An aspartate on a loop of the target, arsenate reductase from Embleya, is surrounded by side chains of the nanobody bound to it in this model. All structures and binding effects described here are computed predictions, however plausible, and none has been measured.

Target sequence: MEVWLNPACSKCRAAVDLLDAEGASYTVRRYLEEPPSGAGIEAVLGRLGLEPWDFTRLGEAVAAELGIADWGREAGDRARWVAALAAHPVLIQRPIITADDGHAVVGRSPEAVRSVLG

Starting nanobody: QVQLVESGGGSVQAGGSLRLSCAASGSTSNIRLMGWYRQAPGKQRELVAAILSNGDTNYADFVKGRFTISRDNAKNTVYLQMNSLKPEDTAVYYCKAIVLEDRRLPEHEAYWGQGTQVTVSS

Predicted starting complex, target first:
Amino acid sequence: MEVWLNPACSKCRAAVDLLDAEGASYTVRRYLEEPPSGAGIEAVLGRLGLEPWDFTRLGEAVAAELGIADWGREAGDRARWVAALAAHPVLIQRPIITADDGHAVVGRSPEAVRSVLG
Amino acid sequence: QVQLVESGGGSVQAGGSLRLSCAASGSTSNIRLMGWYRQAPGKQRELVAAILSNGDTNYADFVKGRFTISRDNAKNTVYLQMNSLKPEDTAVYYCKAIVLEDRRLPEHEAYWGQGTQVTVSS
């Protein structure tokens, strides 16, 4: 089990607290310090079952600078969104929890976090 | 809401085979993953095998090569073919489904079956 997190994020702390209370074993990736590649972002999107615009933090200053909220959201637009997330990891919604069974969740609710447990 | 029904458990001699089935019913269009977990007496529940909706499979190291997970999309059913069974495979086997809500993140939910007993005699 791997957790992509920002330690300053309250939802990340809540997710880790729940995993700890359940006795789960996990590794931490501080994705702002160790940014994922475009291929890494594509892999996690496949595990999430999401499109890149589904987990982009549109409230970030860089989102406004890019005008990313106005970008197309069709299959032909995916590569542009993935490139933006790779270049600006602050845009990635967190935490992302990859379960041992291969699915991933955006762990912002207790239900989502519990879904990764065995 | 998703409901999971396991079948195909039972008793078998070491070296034998069993095929487990898990049929999903209810709101099945958003199932992201189906898989099998097992729990032996006094042990934690552990992953056996899982299949994602895109067809990708994951196997625990200890069952790789002996077990095969497959899916019938028309029936929303996954199968676990278990070959070369060993006494240490004796456990209750549980089906799990992960459902993804398309409306808003993070709307993932886990559903579990009731479990089916597998007993492997030496």

The aspartate is target D101. It forms a salt bridge with binder K96, takes hydrogen bonds from Y37 and N58, and lies against L33, L47 and A50. The binder's CDR3 loop also reaches target L50, H103, V105, V106 and S115. Numbering runs sequentially along each chain, not by an antibody scheme, and residues belong to the binder unless marked as the target's. Each round mutates the parent, the best design so far.

## Round 1: E109Y

E109Y, in CDR3, yields a far tighter predicted binder and becomes the parent. The glutamate has no steady partner, whereas the tyrosine rests against target E111. The gain may come both from adding a contact and from removing a negative charge near an acidic residue.

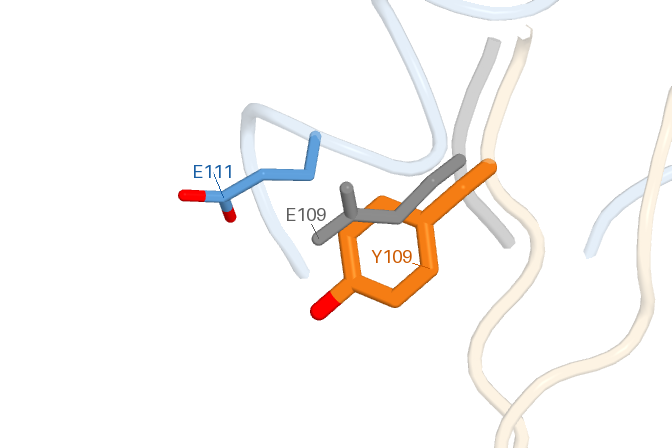
E109Y beside target E111, with the old side chain gray, the new one orange and the target blue. The close-ups each come from a single predicted structure, whose polar contacts are dashed; the discussion ignores those that don't recur across predictions.

## Round 2: A110K

A110K, next door, is predicted to weaken binding greatly and is dropped. Alanine sits against target S115, while lysine instead hydrogen-bonds to the backbone of target L117. Meanwhile K96 loses its bonds to the backbone of target S115 and L117, and Y37 leaves target G118. The long newcomer seems to disrupt more than it adds.

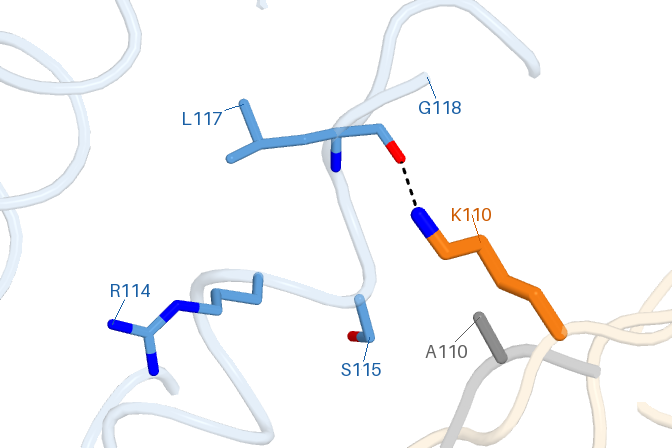
A110K with target R114, S115, L117 and G118.

## Round 3: N58L

Introducing N58L into CDR2 sharply lowers predicted affinity, so the parent stays. Asparagine touches target D101 and hydrogen-bonds to its backbone, a bond that leucine's side chain cannot make. That loss is a plausible cause, although the mutant cannot be placed reliably on the target.

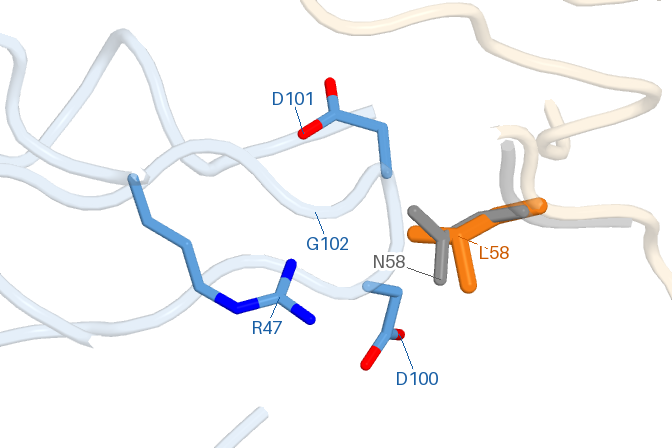
N58L near target D100, D101 and G102.

## Round 4: I98R

With I98R, the binder likely ranks far below the parent, which is retained. This CDR3 isoleucine lies against target H103. A long, charged arginine may not fit there, but its modelled complex is too uncertain to tell.

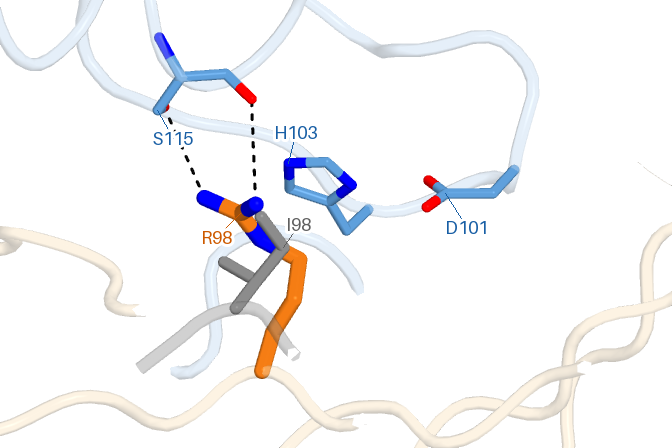
I98R among target D101, H103 and S115.

## Round 5: I98V and P106L

I98V and P106L, both in CDR3, yield a tighter predicted binder and are carried forward. Valine keeps the contact with target H103, and leucine, like proline, meets target L50 and V106. Elsewhere, L52 gains target H103 and R103 gains target D54, while E107 loses both a hydrogen bond to target S109 and an unfavorable approach to target E111. The loop may settle better overall, but neither mutation can be credited alone.

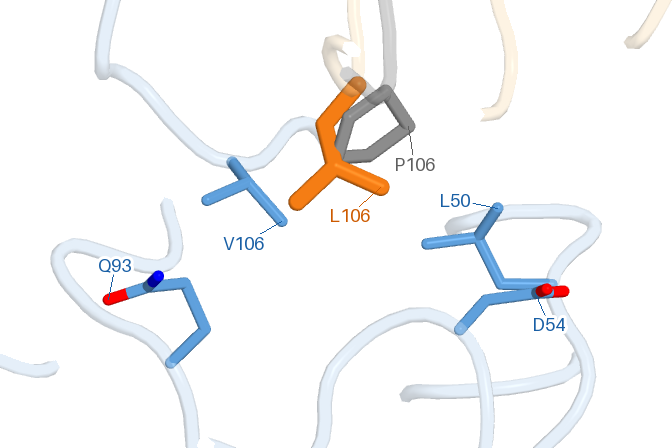
P106L with target L50, D54, Q93 and V106.

## Round 6: L52F

L52F, in CDR2, weakens modelled binding and is set aside. Both side chains touch target G102 and H103. Although new contacts appear elsewhere, L33 loses target H103 and A50 loses target D101, suggesting that the larger ring unsettles its neighbors around this target loop.

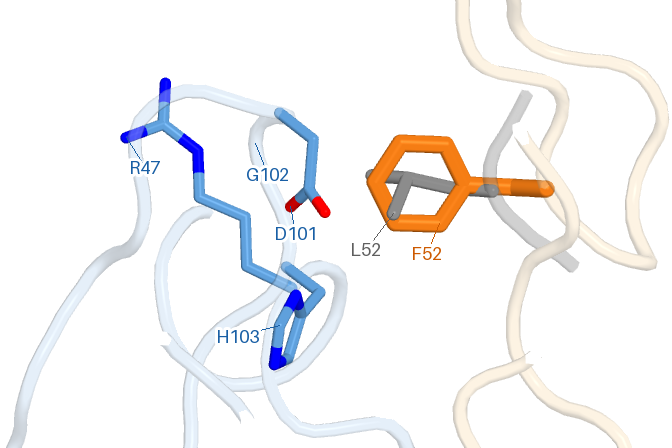
L52F beside target D101, G102 and H103.

## Round 7: A110S

Introducing A110S lowers predicted affinity, and alanine stays. Serine still touches target S115, but its hydroxyl gains no hydrogen bond to the target. Shielding a polar group from water without giving it a partner is costly. Together with the lysine result, this suggests that the position suits a small, nonpolar residue.

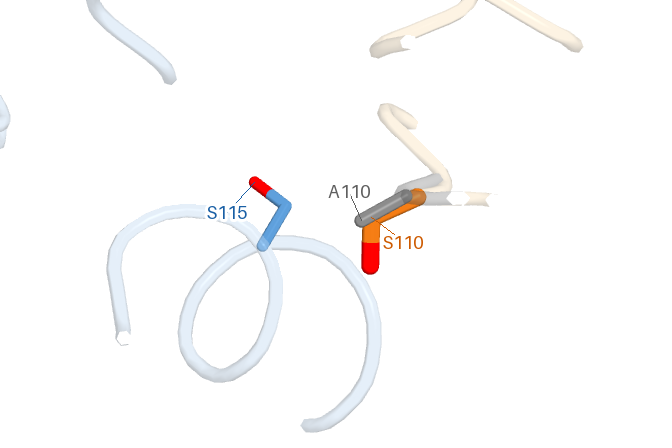
A110S next to target S115.

## Round 8: L106A

With L106A, the binder likely ranks alongside the parent, which keeps its leucine. Alanine holds on to target V106 but loses target L50, while H108 gains a hydrogen bond to the backbone of target A104. Either leucine's extra reach matters little or the new bond compensates.

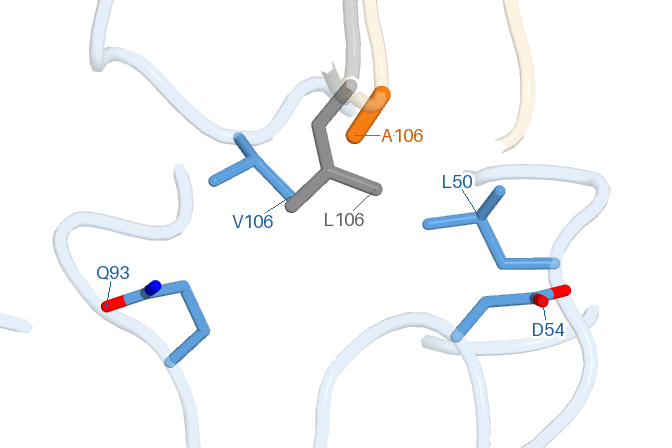
L106A with target L50 and V106.

## Round 9: R103Y

R103Y, in CDR3, yields a looser predicted binder and is not kept. Arginine lies against target D54 and forms a salt bridge with it. Tyrosine keeps the contact, makes a hydrogen bond instead and also touches target L50. These neutral interactions apparently fall short of the charge pair.

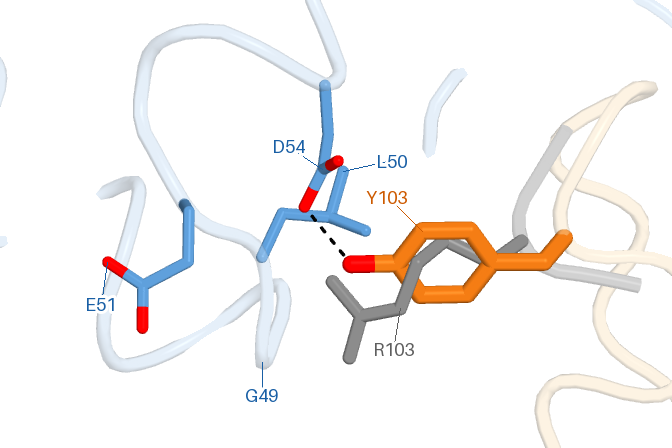
R103Y near target L50, E51 and D54.

## Round 10: R103W

R103W is expected to weaken binding greatly, so arginine remains. Tryptophan only grazes target D54, and the salt bridge is gone. H108 also loses a hydrogen bond to the backbone of target L48, and E107 approaches the like-charged target E111. Bulk seems a poor substitute for positive charge here.

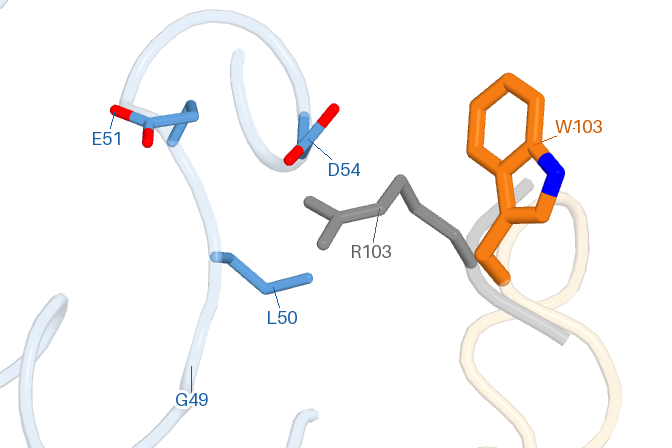
R103W near target L50, E51 and D54.

## Round 11: L100F and R103Q

Introducing L100F and R103Q into CDR3 sharply decreases computed affinity, and both are dropped. Leucine merely brushes target G49 and L50, whereas phenylalanine settles against the latter. Glutamine reduces the salt bridge with target D54 to a hydrogen bond. The lost charge fits the two preceding rounds, but phenylalanine may share the blame.

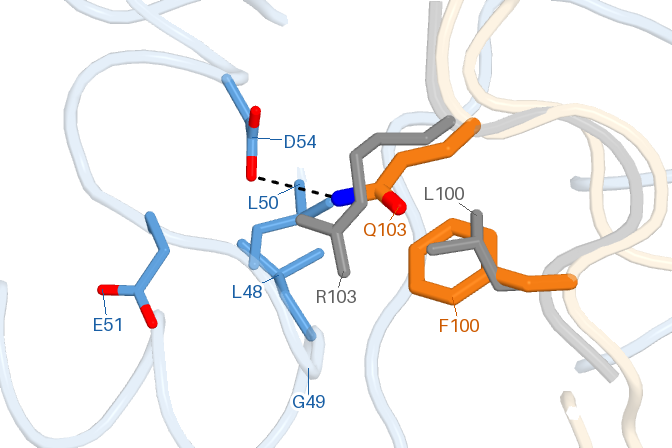
L100F and R103Q with target G49, L50 and D54.

## Round 12: N54L

With N54L, the binder likely ranks level with the parent, which stands. This CDR2 asparagine has no steady target contact, and leucine only just reaches target G46. The position appears too peripheral for the swap to matter.

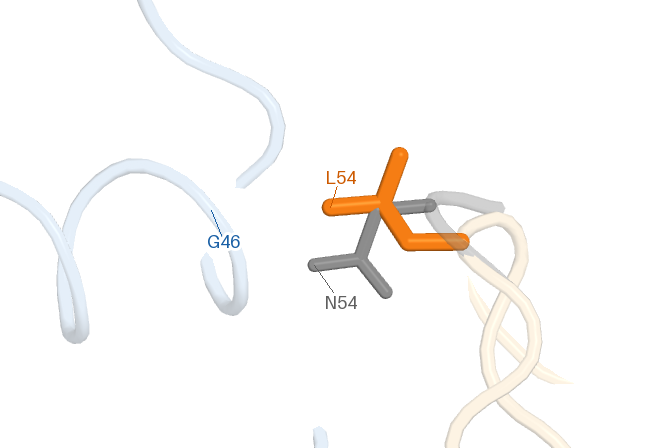
N54L near target G46.

## Round 13: L33M and L106I

L33M in CDR1 and L106I in CDR3 yield a binder predicted to match the parent, and neither is adopted. Methionine preserves the contacts with target D101 and H103. Isoleucine keeps target L50 and V106 and adds target F55. Both swaps conserve hydrophobic character and roughly conserve size, which may be why the pair is tolerated.

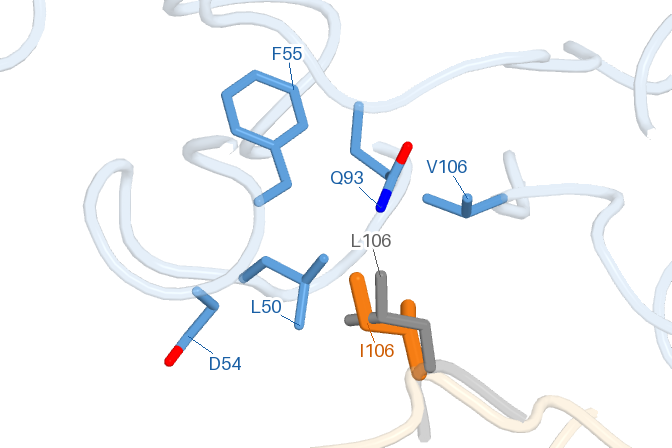
L106I with target L50, F55 and V106.

## Round 14: R32Y and L106V

R32Y with L106V greatly weakens predicted binding, leaving the parent in place. In CDR1, arginine rests on target G49. Tyrosine hydrogen-bonds to the backbone of target G46, R47 and G49, and contacts target R47, L48, G49 and H103. The new valine keeps leucine's partners, target L50 and V106.

These richer contacts do not explain the loss. The tolerance seen at position 106 casts suspicion on R32Y, but that mutation is not tested alone.

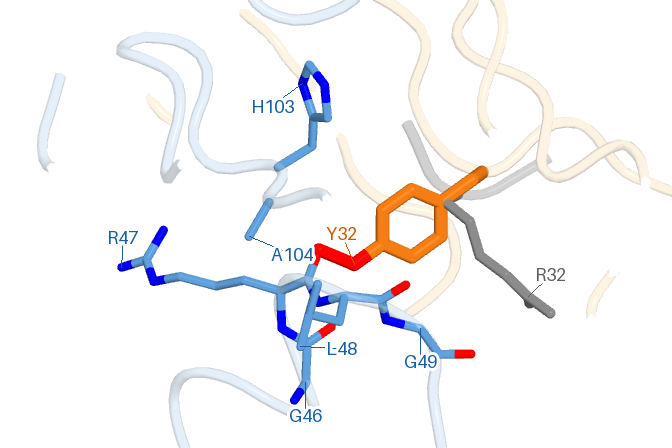
R32Y among target G46, R47, L48, G49 and H103.

## Round 15: H108W

Introducing H108W into CDR3 increases predicted affinity, making this the new parent. Histidine touches target V105 and hydrogen-bonds to the backbone of target L48. Tryptophan retains both interactions and spreads over target L48, L50, V106 and A112, with a new main-chain hydrogen bond to target A112. Its larger ring probably fills this hydrophobic patch while still offering a hydrogen-bond donor.

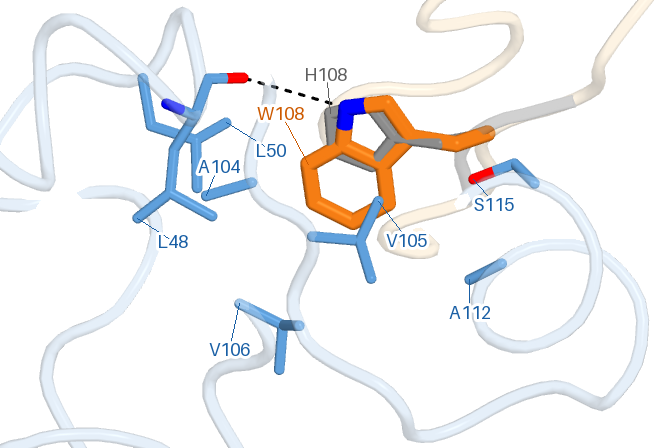
H108W among target L48, L50, V105, V106 and A112.

## Round 16: A50G and W108Y

With A50G and W108Y, the binder likely ranks alongside the parent, so neither is carried forward. In CDR2, glycine nearly loses alanine's contact with target D101, and N58 loses its bond to that residue's backbone. Tyrosine keeps the bond to target L48 but covers only target V105 and A112. New contacts, from Y37 to target D101, L47 to target D100 and V98 to target S115, may offset these losses.

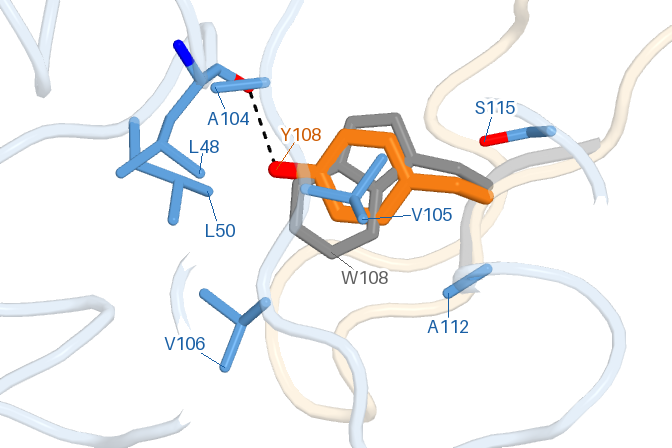
W108Y with target L48, V105 and A112.

## Round 17: L33Y

L33Y yields a looser binder in the prediction and is dropped. Tyrosine keeps leucine's contacts with target D101 and H103 and adds a hydrogen bond to the aspartate, so the contacts alone do not account for the result. A rigid ring may suit this crowded spot less well than leucine or methionine.

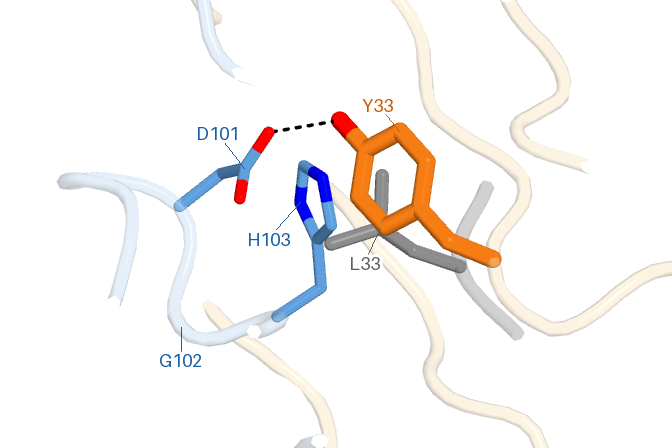
L33Y beside target D101, G102 and H103.

## Round 18: L100F and R103D

L100F with R103D is predicted to weaken binding greatly, and the parent stays. Phenylalanine again turns a glancing contact into a firmer one with target L50, but aspartate finds no steady partner and may be repelled by target D54. L52 also loses target H103, and L106 loses target L50. The missing salt bridge is a likely cause, though the two mutations cannot be separated.

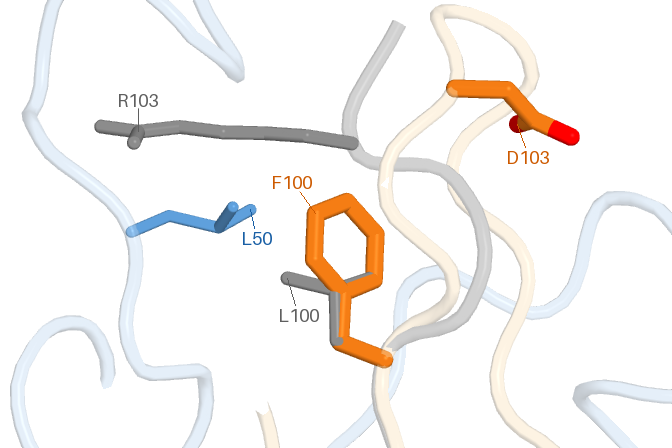
L100F and R103D near target L50, with the old binder laid onto the new pose.

## What the target wants

The best design is that of round 15, which carries I98V, P106L, H108W and E109Y and is predicted to bind far better than the starting nanobody.

Final sequence: QVQLVESGGGSVQAGGSLRLSCAASGSTSNIRLMGWYRQAPGKQRELVAAILSNGDTNYADFVKGRFTISRDNAKNTVYLQMNSLKPEDTAVYYCKAVVLEDRRLLEWYAYWGQGTQVTVSS

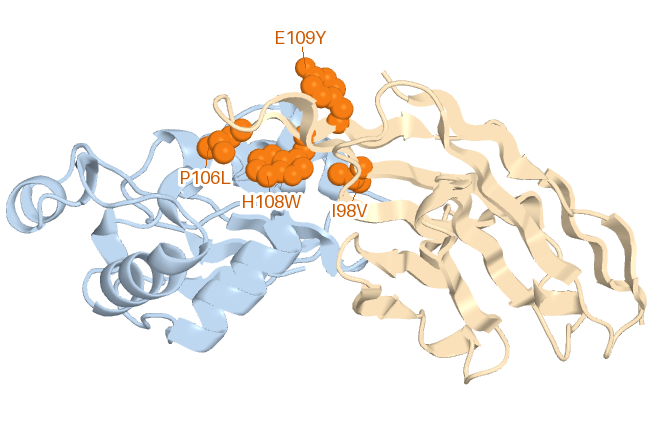
The final complex, with the target pale blue, the binder pale orange and side chains that differ from the start as orange spheres.

The predictions favor keeping Y37, N58 and K96 as polar partners around target D101, with modest aliphatic side chains at positions 33, 52 and 98 against target H103. In CDR3, they favor arginine at 103 opposite target D54, a large aromatic hydrogen-bond donor at 108, tyrosine over glutamate at 109 beside target E111, and alanine at 110. Position 106 accepts several nonpolar residues, and peripheral position 54 tolerates leucine.

They argue against aromatic rings at 33 and 52, and possibly 32, as well as leucine at 58, arginine at 98, larger or polar residues at 110, and loss of the positive charge at 103. An added contact is most promising when the interactions already in place survive it.